The target is translation elongation factor Ts from Paenibacillus.

Target sequence: MTETVNESMNLTDTIELINRYQEIFSRQVKQAYQLGELDEAAYRKFMSESCLLEDIDEINGHFYDMFGQLVDYLQDRLSERIIKEAEFIENIGKDNPKYKEAMQKYDVLCNQLRASVERGRERENNE

Starting minibinder sequence: MDREVLERVERYLDELEALLRRAERNGGDREAVRDVLRAFFRRLWEVLDLVPGIRPDDDDPDSKERRRSILRRLASILRRYRSIVRRLRRR

Computed backbone of the complex, before any changes:
């Protein structure tokens, strides 16, 4: 924990930091909802988060956890889409005219999952 | 689909789950957890390379069930991994 940086911040800077984090988080949740990656219940859950202004280190930790939970939810949704697409392909079979398109979608989803894991690895290394 | 690929992926998932349990047990030792996660990520990457080759068009009923199990185990493994990384970074 970097207490020296937090001790040098005044109240106005703290409020601006909180507003920035809240705006970034809200924007990402809204964008995911507009793209159909969140259902309405998940959207309302993530939009209902609140913060206390009494402890800036606790507030920063809370927002870090919230972003982590959002990433976890979106990655879980991607995994569910892969499983559902595999089941769809299994059910229609090779002779169905939709087979080729479904296999292409499956491959894209798998590549998206790999890319998501790689992006998480890069963030870990840059800290 | 090659049965050997399914068996290899299942063994890799067993190893990943064992590595996760080690990391979870060593939660207070940041360097030990980092060492475990390094080995974990190398093996995870190998599994992710194999996932597109786990073809859903195989008609064998046993392969179908194993494939579904593999994908669900992988999703669980990724969730646990992210949880460990999040705790490590928060401290």
């Amino acid at each position: 924990m970097t207490e020296t940086v937090n001790e040098s911040m005044n109240l106005t800077d703290t409020i601006e930091l909180i507003n920035r984090y809240q705006e970034i988080f809200s924007r990402q949740v809204k964008q995911a909802y507009q793209l159909g990656e969140l259902d309405e219940a998940a959207y309302r859950k993530f939009m209902s988060e609140s913060c206390l202004l009494e402890d800036i280190d606790e507030i920063n930790g809370h927002f870090y956890d919230m972003f982590g939970q959002l990433v976890d939810y979106l990655q879980d949704r991607l995994s569910e889409r892969i499983i559902k697409e595999a089941e769809f392909i299994e059910n229609i079979g090779k002779d169905n005219p939709k087979y080729k398109e479904a296999m292409q979608k499956y491959d894209v989803l798998c590549n998206q999952l790999r890319a998501s894991v790689e992006r998480g690895r890069e963030r870990e290394n840059n800290e | 689909m090659d049965r050997e690929v399914l068996e290899r992926v299942e063994r890799y998932l067993d190893e990943l789950e064992a590595l996760l349990r080690r990391a979870e047990r060593n939660g207070g030792d940041r360097e030990a957890v980092r060492d475990v996660l390094r080995a974990f990520f190398r093996r995870l990457w190998e599994v992710l390379d194999l996932v597109p080759g786990i073809r859903p068009d195989d008609d064998d009923p046993d392969s179908k069930e194993r494939r579904r199990s593999i994908l669900r185990r992988l999703a669980s493994i990724l969730r646990r991994y992210r949880s460990i990384v999040r705790r490590l970074r928060r401290r």

All structures and binding changes here are computed rather than measured, with each outcome reflecting how a structure prediction model scores the variant's interface.

## Variant 1: Lysine to arginine

Problem: What does Lys64Arg, in the binder's helix 3, do to the starting design?

Solution: Predicted binding is essentially unchanged. Either positive side chain rests against target Glu90, and the loss of contacts at binder Val51 and Pro52 carries no evident cost. The starting sequence remains the working design.

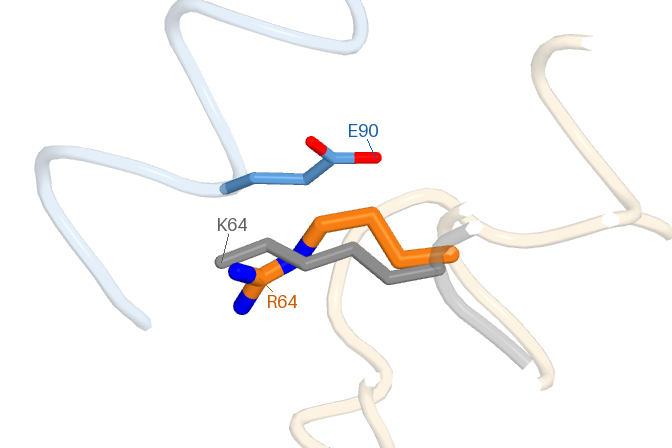
Lys64Arg beside target Glu90, with the old side chain gray, the new one orange and target residues blue. Each close-up shows one of several predicted models, with close polar atoms joined by dashes; the description keeps to bonds found in a majority of the models.

## Variant 2: Along helix 3

Problem: How does Arg68Gln + Leu71Tyr + Arg82Ser + Arg89Lys fare?

Solution: It underperforms in silico. The three arginines originally form salt bridges with target Glu90, Asp72 and Glu127, while the leucine meets target Ile82 and Ile83. The variant cannot be placed reliably, so its new contacts are unknown.

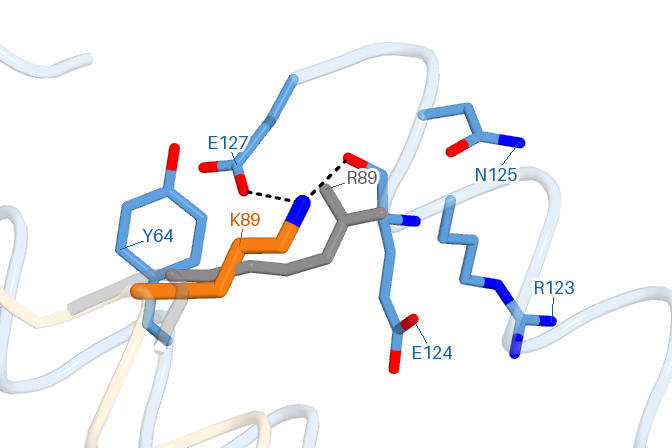
Arg89Lys with target Tyr64, Glu124 and Glu127.

## Variant 3: Two smaller residues

Problem: What follows from Asp57Gly + Val85Ala, in the binder's loop and helix 3?

Solution: The pair is predicted to be neutral and is not kept. Glycine gives up contact with target Lys94 and a hydrogen bond to Tyr99, and alanine only grazes target Glu124, where valine packed. Neither original side chain appears essential.

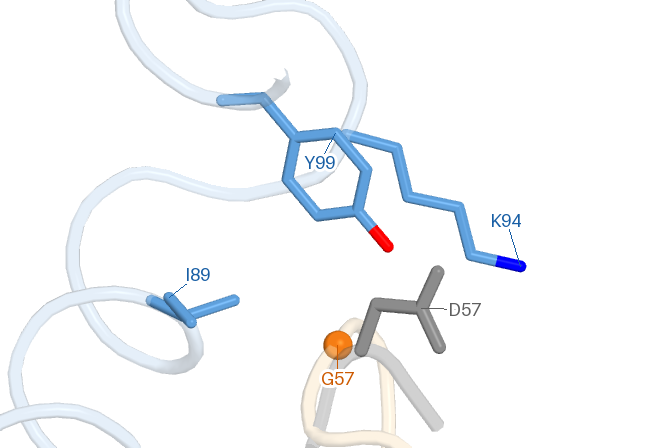
Asp57Gly with target Ile89, Lys94 and Tyr99.

## Variant 4: Four charged positions

Problem: Glu7Ala + Asp49Ser + Arg55Pro + Arg67Ala alters all three binder helices and the loop. What happens?

Solution: Predicted binding is reduced, and no dependable bound arrangement emerges. Binder Asp49 and Arg67 had paired with target Arg114 and Glu90, and binder Arg55 had touched target Met103. Neutral replacements cannot form those salt bridges, which may contribute.

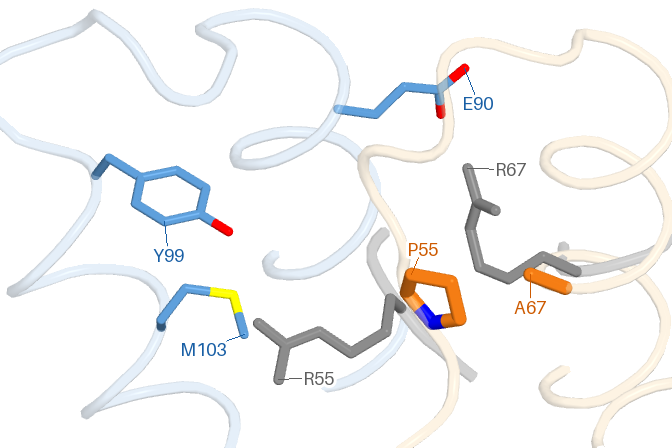
Arg55Pro + Arg67Ala with target Glu90, Tyr99 and Met103.

## Variant 5: Moving a charge

Problem: What if Leu74Lys + Arg82Ala relocates a positive charge along helix 3?

Solution: The variant is inferior by the score, and its placement is uncertain. Alanine cannot keep the salt bridge to target Asp72, and lysine puts a charge where leucine had brushed the nonpolar target Leu113. Either mutation could be responsible.

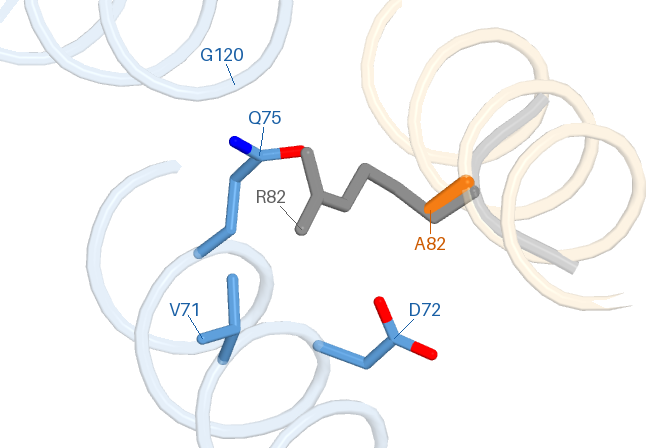
Arg82Ala, overlaid on the working design's pose, with target Val71, Asp72 and Gln75.

## Variant 6: Two amides

Problem: How does the binder respond to Leu48Asn + Arg86Gln, in helices 2 and 3?

Solution: Predicted binding is weaker, with no trustworthy pose. Binder Leu48 normally nestles against target Leu113, Arg114 and Val117, a largely nonpolar surface that probably suits asparagine poorly. Glutamine also lacks the charge that pairs binder Arg86 with target Asp72.

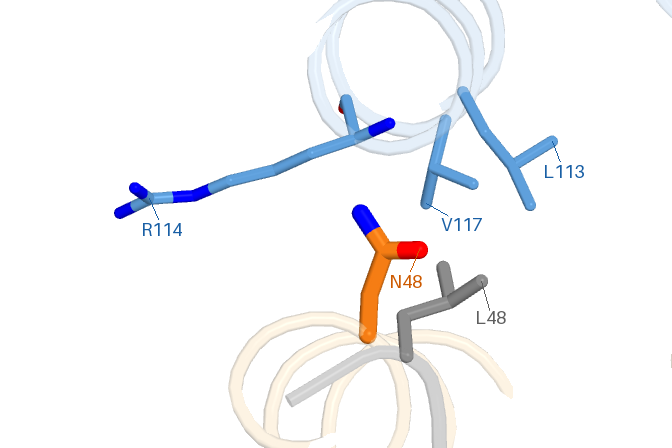
Leu48Asn with target Leu113, Arg114 and Val117.

## Variant 7: Nonpolar replacements

Problem: What comes of Leu44Met + Val51Leu + Leu71Ala + Arg79Ile, across helices 2 and 3?

Solution: It underperforms by a wide margin in silico. Alanine would shorten the side chain that reaches target Ile82 and Ile83, and isoleucine cannot replace arginine's salt bridge to target Asp76. Without a reliable complex, these explanations remain tentative.

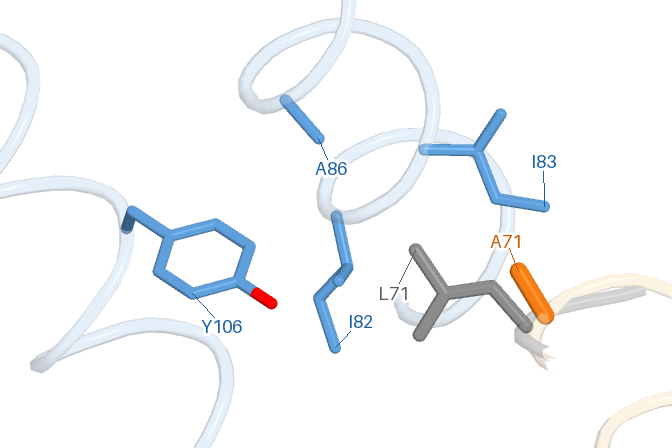
Leu71Ala, superimposed on the working design's pose, with target Ile82, Ile83, Ala86 and Tyr106.

## Variant 8: Rings and chain lengths

Problem: Where does Trp45His + Leu48Ala + Leu74Phe + Arg79Met, on the same two helices, rank?

Solution: The set is predicted to be deleterious, and its docking is unresolved. Binder Trp45 and Leu48 together cover target Leu113, Arg114, Val117 and Glu118, so shrinking both plausibly buries less surface. Methionine also removes the charge facing target Asp76.

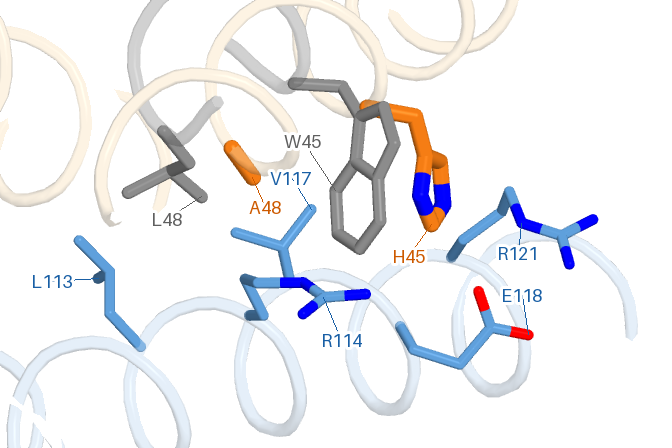
Trp45His + Leu48Ala with target Leu113, Arg114, Val117, Glu118 and Arg121.

## Variant 9: An isomer and an amide

Problem: What is the effect of Leu78Ile + Arg86Gln in helix 3?

Solution: Predicted binding is reduced, and the model settles on no clear pose. Isoleucine branches closer to the backbone, which could alter packing against target Leu113. Arg86Gln again removes a partner for target Asp72, though its effect is not isolated.

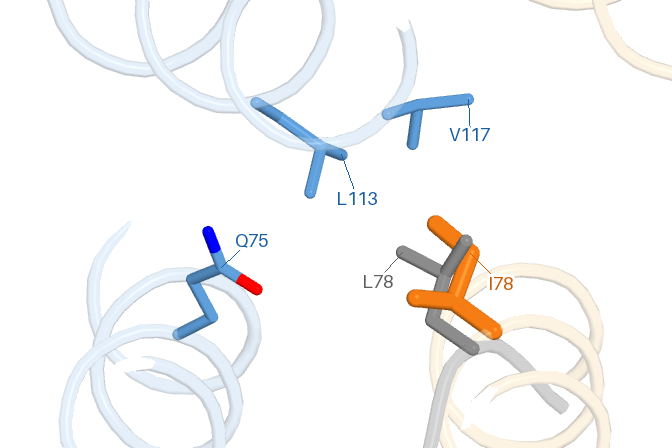
Leu78Ile with target Gln75, Leu113 and Val117.

## Variant 10: Smaller hydrophobic residues

Problem: How does Trp45Phe + Ile54Val, in helix 2 and the loop, compare?

Solution: It outperforms the starting sequence in silico and becomes the working design. Phenylalanine keeps tryptophan's contacts with target Arg114 and Glu118 and adds Val117 and Arg121, suggesting that the smaller ring fits this helix face well. Valine preserves the hydrogen bond to target Tyr106, which comes from the binder's backbone. The two mutations' contributions cannot be separated.

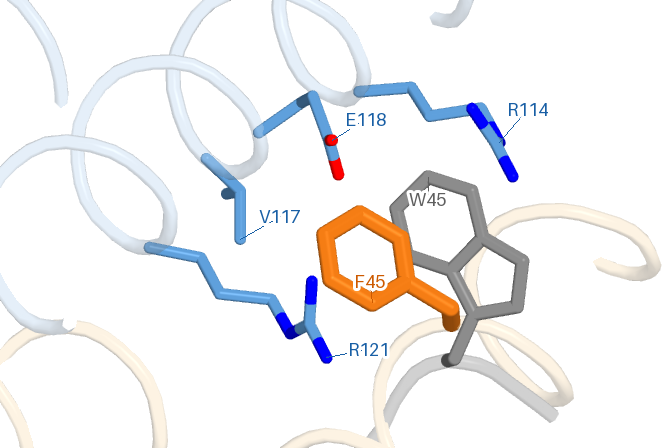
Trp45Phe with target Arg114, Val117, Glu118 and Arg121.

## Variant 11: Arginine to asparagine

Problem: What does Arg82Asn do by itself in helix 3?

Solution: Predicted binding is improved, and the mutation is carried forward. In the preceding design, arginine forms salt bridges with target Asp72 and Asp76 and a hydrogen bond with Gln75. Asparagine loses both bridges but still touches Asp72 and bonds to Gln75. A compact amide may fit more easily, although the contacts alone do not explain the gain.

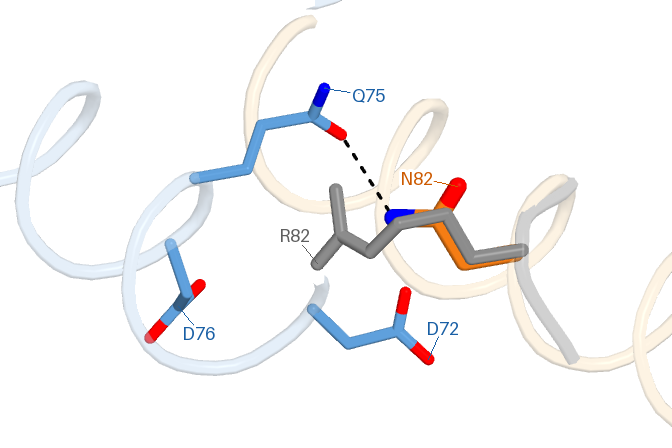
Arg82Asn with target Asp72, Gln75 and Asp76.

## Variant 12: An acid and three hydroxyls

Problem: What results from Val54Glu + Ala75Thr + Arg86Thr + Arg90Tyr, in the loop and helix 3?

Solution: Predicted binding is far weaker, with no credible placement. The two arginines had paired with target Asp72 and Asp65. Removing them while adding glutamate makes the binder more negative, probably a poor match for these acidic surroundings.

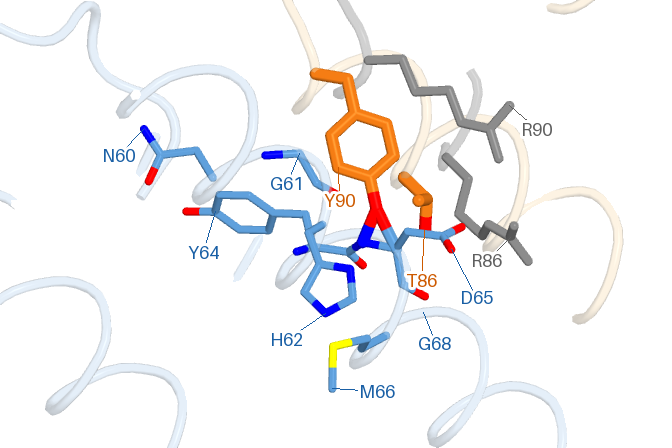
Arg86Thr + Arg90Tyr with target Tyr64, Asp65 and Gly68.

## Variant 13: Positions 67 and 78

Problem: How does helix 3 take Arg67Asn + Leu78Met?

Solution: By the score, this variant is greatly inferior. Methionine retains contact with target Leu113 and also reaches Gln75 and Val117, but asparagine finds no stable partner where arginine had bridged to target Glu90. The lost charge pair may outweigh the extra packing.

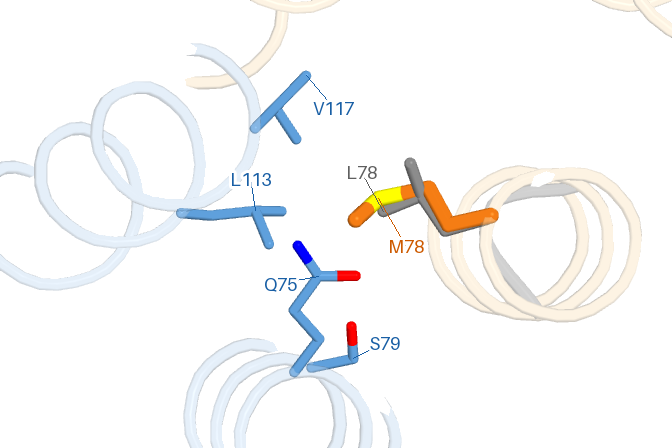
Leu78Met with target Gln75, Ser79, Leu113 and Val117.

## Variant 14: Loop and helix tip

Problem: What happens with Asp58Gln + Val85Tyr + Arg86Ile + Arg89Gln, in the loop and near the end of helix 3?

Solution: It underperforms the working design in silico. Binder Gln58, Tyr85 and Gln89 form hydrogen bonds to the target's Ile89 backbone, Arg123 and Glu127, respectively. However, the salt bridges from binder positions 86 and 89 to target Asp72 and Glu124 disappear. Neutral contacts seem an inadequate substitute here.

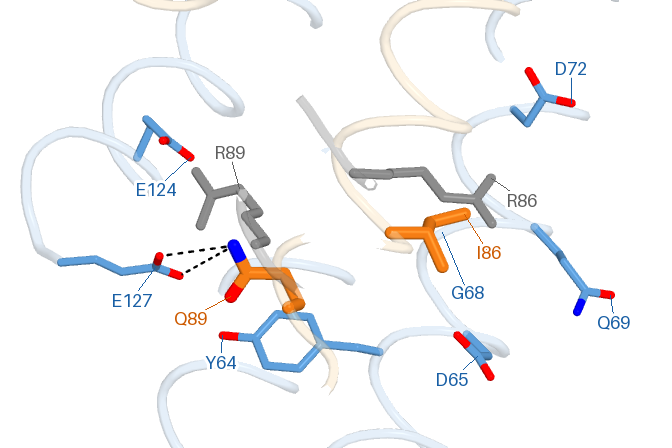
Arg86Ile + Arg89Gln with target Tyr64, Asp65, Asp72, Glu124 and Glu127.

## Variant 15: Glycines, glutamine and alanine

Problem: In the same regions, what does Asp57Gly + Tyr81Gly + Val85Gln + Arg87Ala bring?

Solution: The combination is predicted to be beneficial, and all four mutations join the working design. The replaced residues made little or no target contact in the preceding model. Binder Gln85 now hydrogen bonds to target Arg121 and lies against Glu124, while Gly57 skims the target and Gly81 and Ala87 make no lasting contact. Glutamine's polar reach is a plausible contributor, especially since Asp57Gly was neutral alongside Val85Ala, but it is not tested alone.

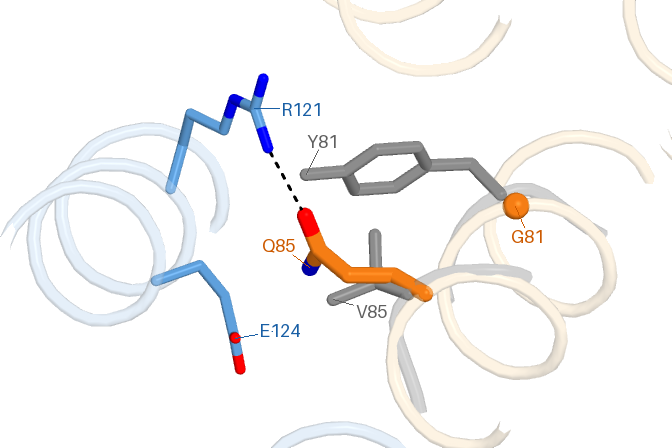
Tyr81Gly + Val85Gln with target Arg121 and Glu124.

## Variant 16: Two arginine positions

Problem: How does Arg38Glu + Arg72His, in helices 2 and 3, perform?

Solution: Predicted binding is stronger, so both mutations are kept. Glutamate forms a salt bridge with target Arg121, replacing a like charge that sat at the edge of contact. Histidine settles against target Ile83, which arginine only brushed. The backbone of binder Pro56 and Gly57 also gains hydrogen bonds to target Tyr99 and Glu90, so the benefit may have several sources.

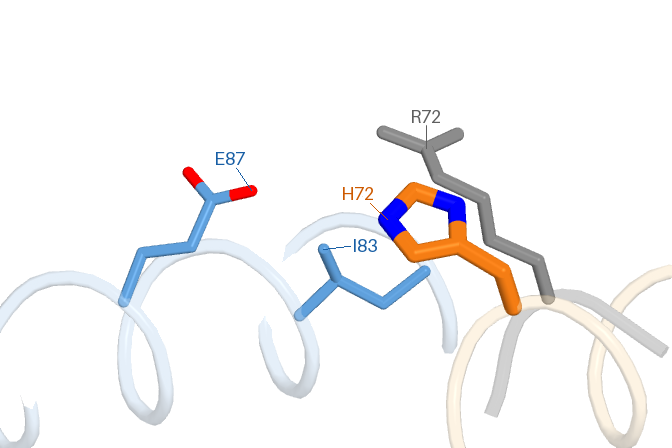
Arg72His with target Ile83 and Glu87.

## Variant 17: Proline to valine

Problem: What does Pro52Val do at the end of helix 2?

Solution: This single mutation is predicted to be strongly deleterious. Proline sits against target Cys110, whereas valine only grazes Tyr106, Asp107 and Cys110. Contacts shift elsewhere too, including loss of the bond between binder Gly57 and target Glu90. Proline's constrained ring may set the path of the following loop.

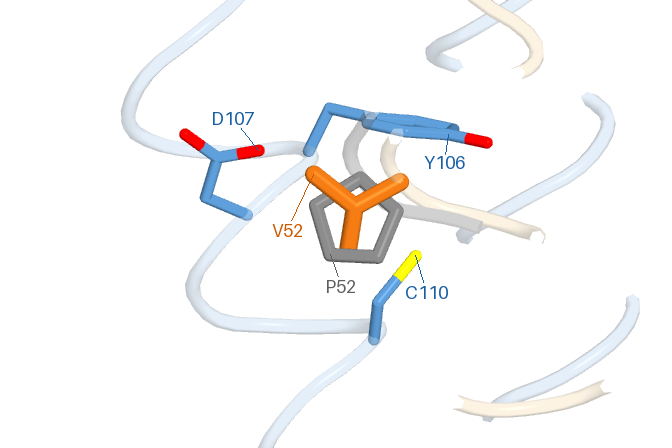
Pro52Val with target Tyr106, Asp107 and Cys110.

## Variant 18: Polarity and charge

Problem: What is the outcome of Phe41Gln + Arg67Met + Leu78Ile + Arg90Asp, across helices 2 and 3?

Solution: Predicted binding is reduced. Glutamine loses phenylalanine's packing against target Val117 and Arg121, and methionine trades the salt bridge to target Glu90 for contacts with Ala86 and Tyr106. Isoleucine keeps target Leu113 and Val117 but loses Gln75. Aspartate faces target Asp65, probably turning attraction into repulsion. Any of these could contribute.

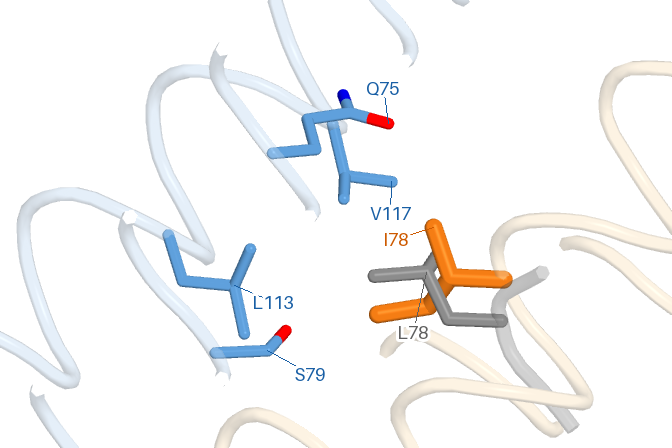
Leu78Ile with target Gln75, Ser79, Leu113 and Val117.

## Variant 19: Adjacent positions

Problem: How does Leu71Thr + His72Tyr fare in helix 3?

Solution: The pair is far inferior by the score. Threonine touches target Ser79 and Ile83 in place of leucine's contact with Ile82, while tyrosine stays on Ile83. Binder Val51, Pro56 and Gly57 all lose backbone hydrogen bonds to the target, suggesting that altered helix packing unsettles the loop.

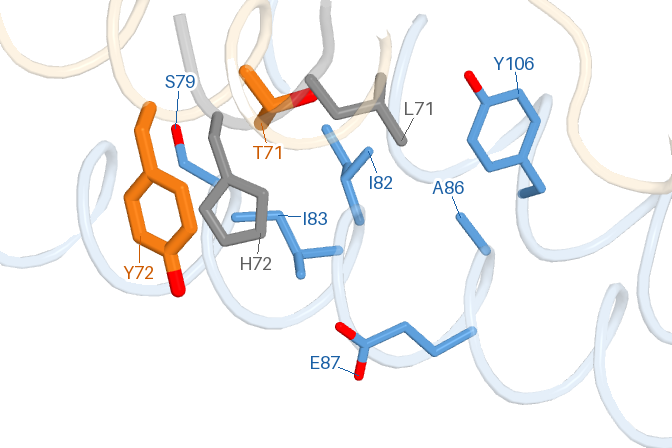
Leu71Thr + His72Tyr with target Ser79, Ile82, Ile83 and Glu87.

## What the target favors

The best design overall is variant 16, far superior to the start by the score and with a confidently predicted interface. It carries Arg38Glu + Trp45Phe + Ile54Val + Asp57Gly + Arg72His + Tyr81Gly + Arg82Asn + Val85Gln + Arg87Ala.

Final sequence: MDREVLERVERYLDELEALLRRAERNGGDREAVRDVLEAFFRRLFEVLDLVPGVRPGDDDPDSKERRRSILHRLASILRRGNSIQRALRRR

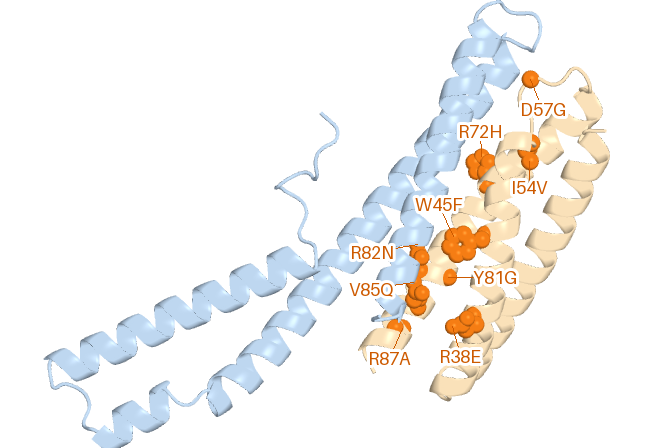
The final complex, with the target pale blue, the binder pale orange and side chains that differ from the start as orange spheres.

The predictions favor a hydrophobic center. Binder Phe41, Phe45, Leu48 and Leu78 cover the target helix around Leu113 and Val117, while binder Leu71 and His72 meet target Ile82 and Ile83. They also favor proline at binder position 52, leading into a loop that packs through Pro56 and hydrogen bonds through its backbone.

Around that center, the favored design matches charges. Binder Glu38 and Asp49 face target Arg121 and Arg114, and binder arginines 67, 79, 86, 89 and 90 face target Glu90, Asp76, Asp72, Glu124 and Asp65. Neutral amides suit binder positions 82 and 85, where they bond to target Gln75 and Arg121.

The predictions argue against valine at binder position 52, small or polar residues at 48 and 71, and removing the positive charge at 67, 79, 86 or 90. Only the preferences for Pro52 and Asn82 rest on single mutations, and the others are inferred from combinations. Overall, the predictions favor adding well-matched polar contacts at the rim while preserving the central packing and the loop's shape.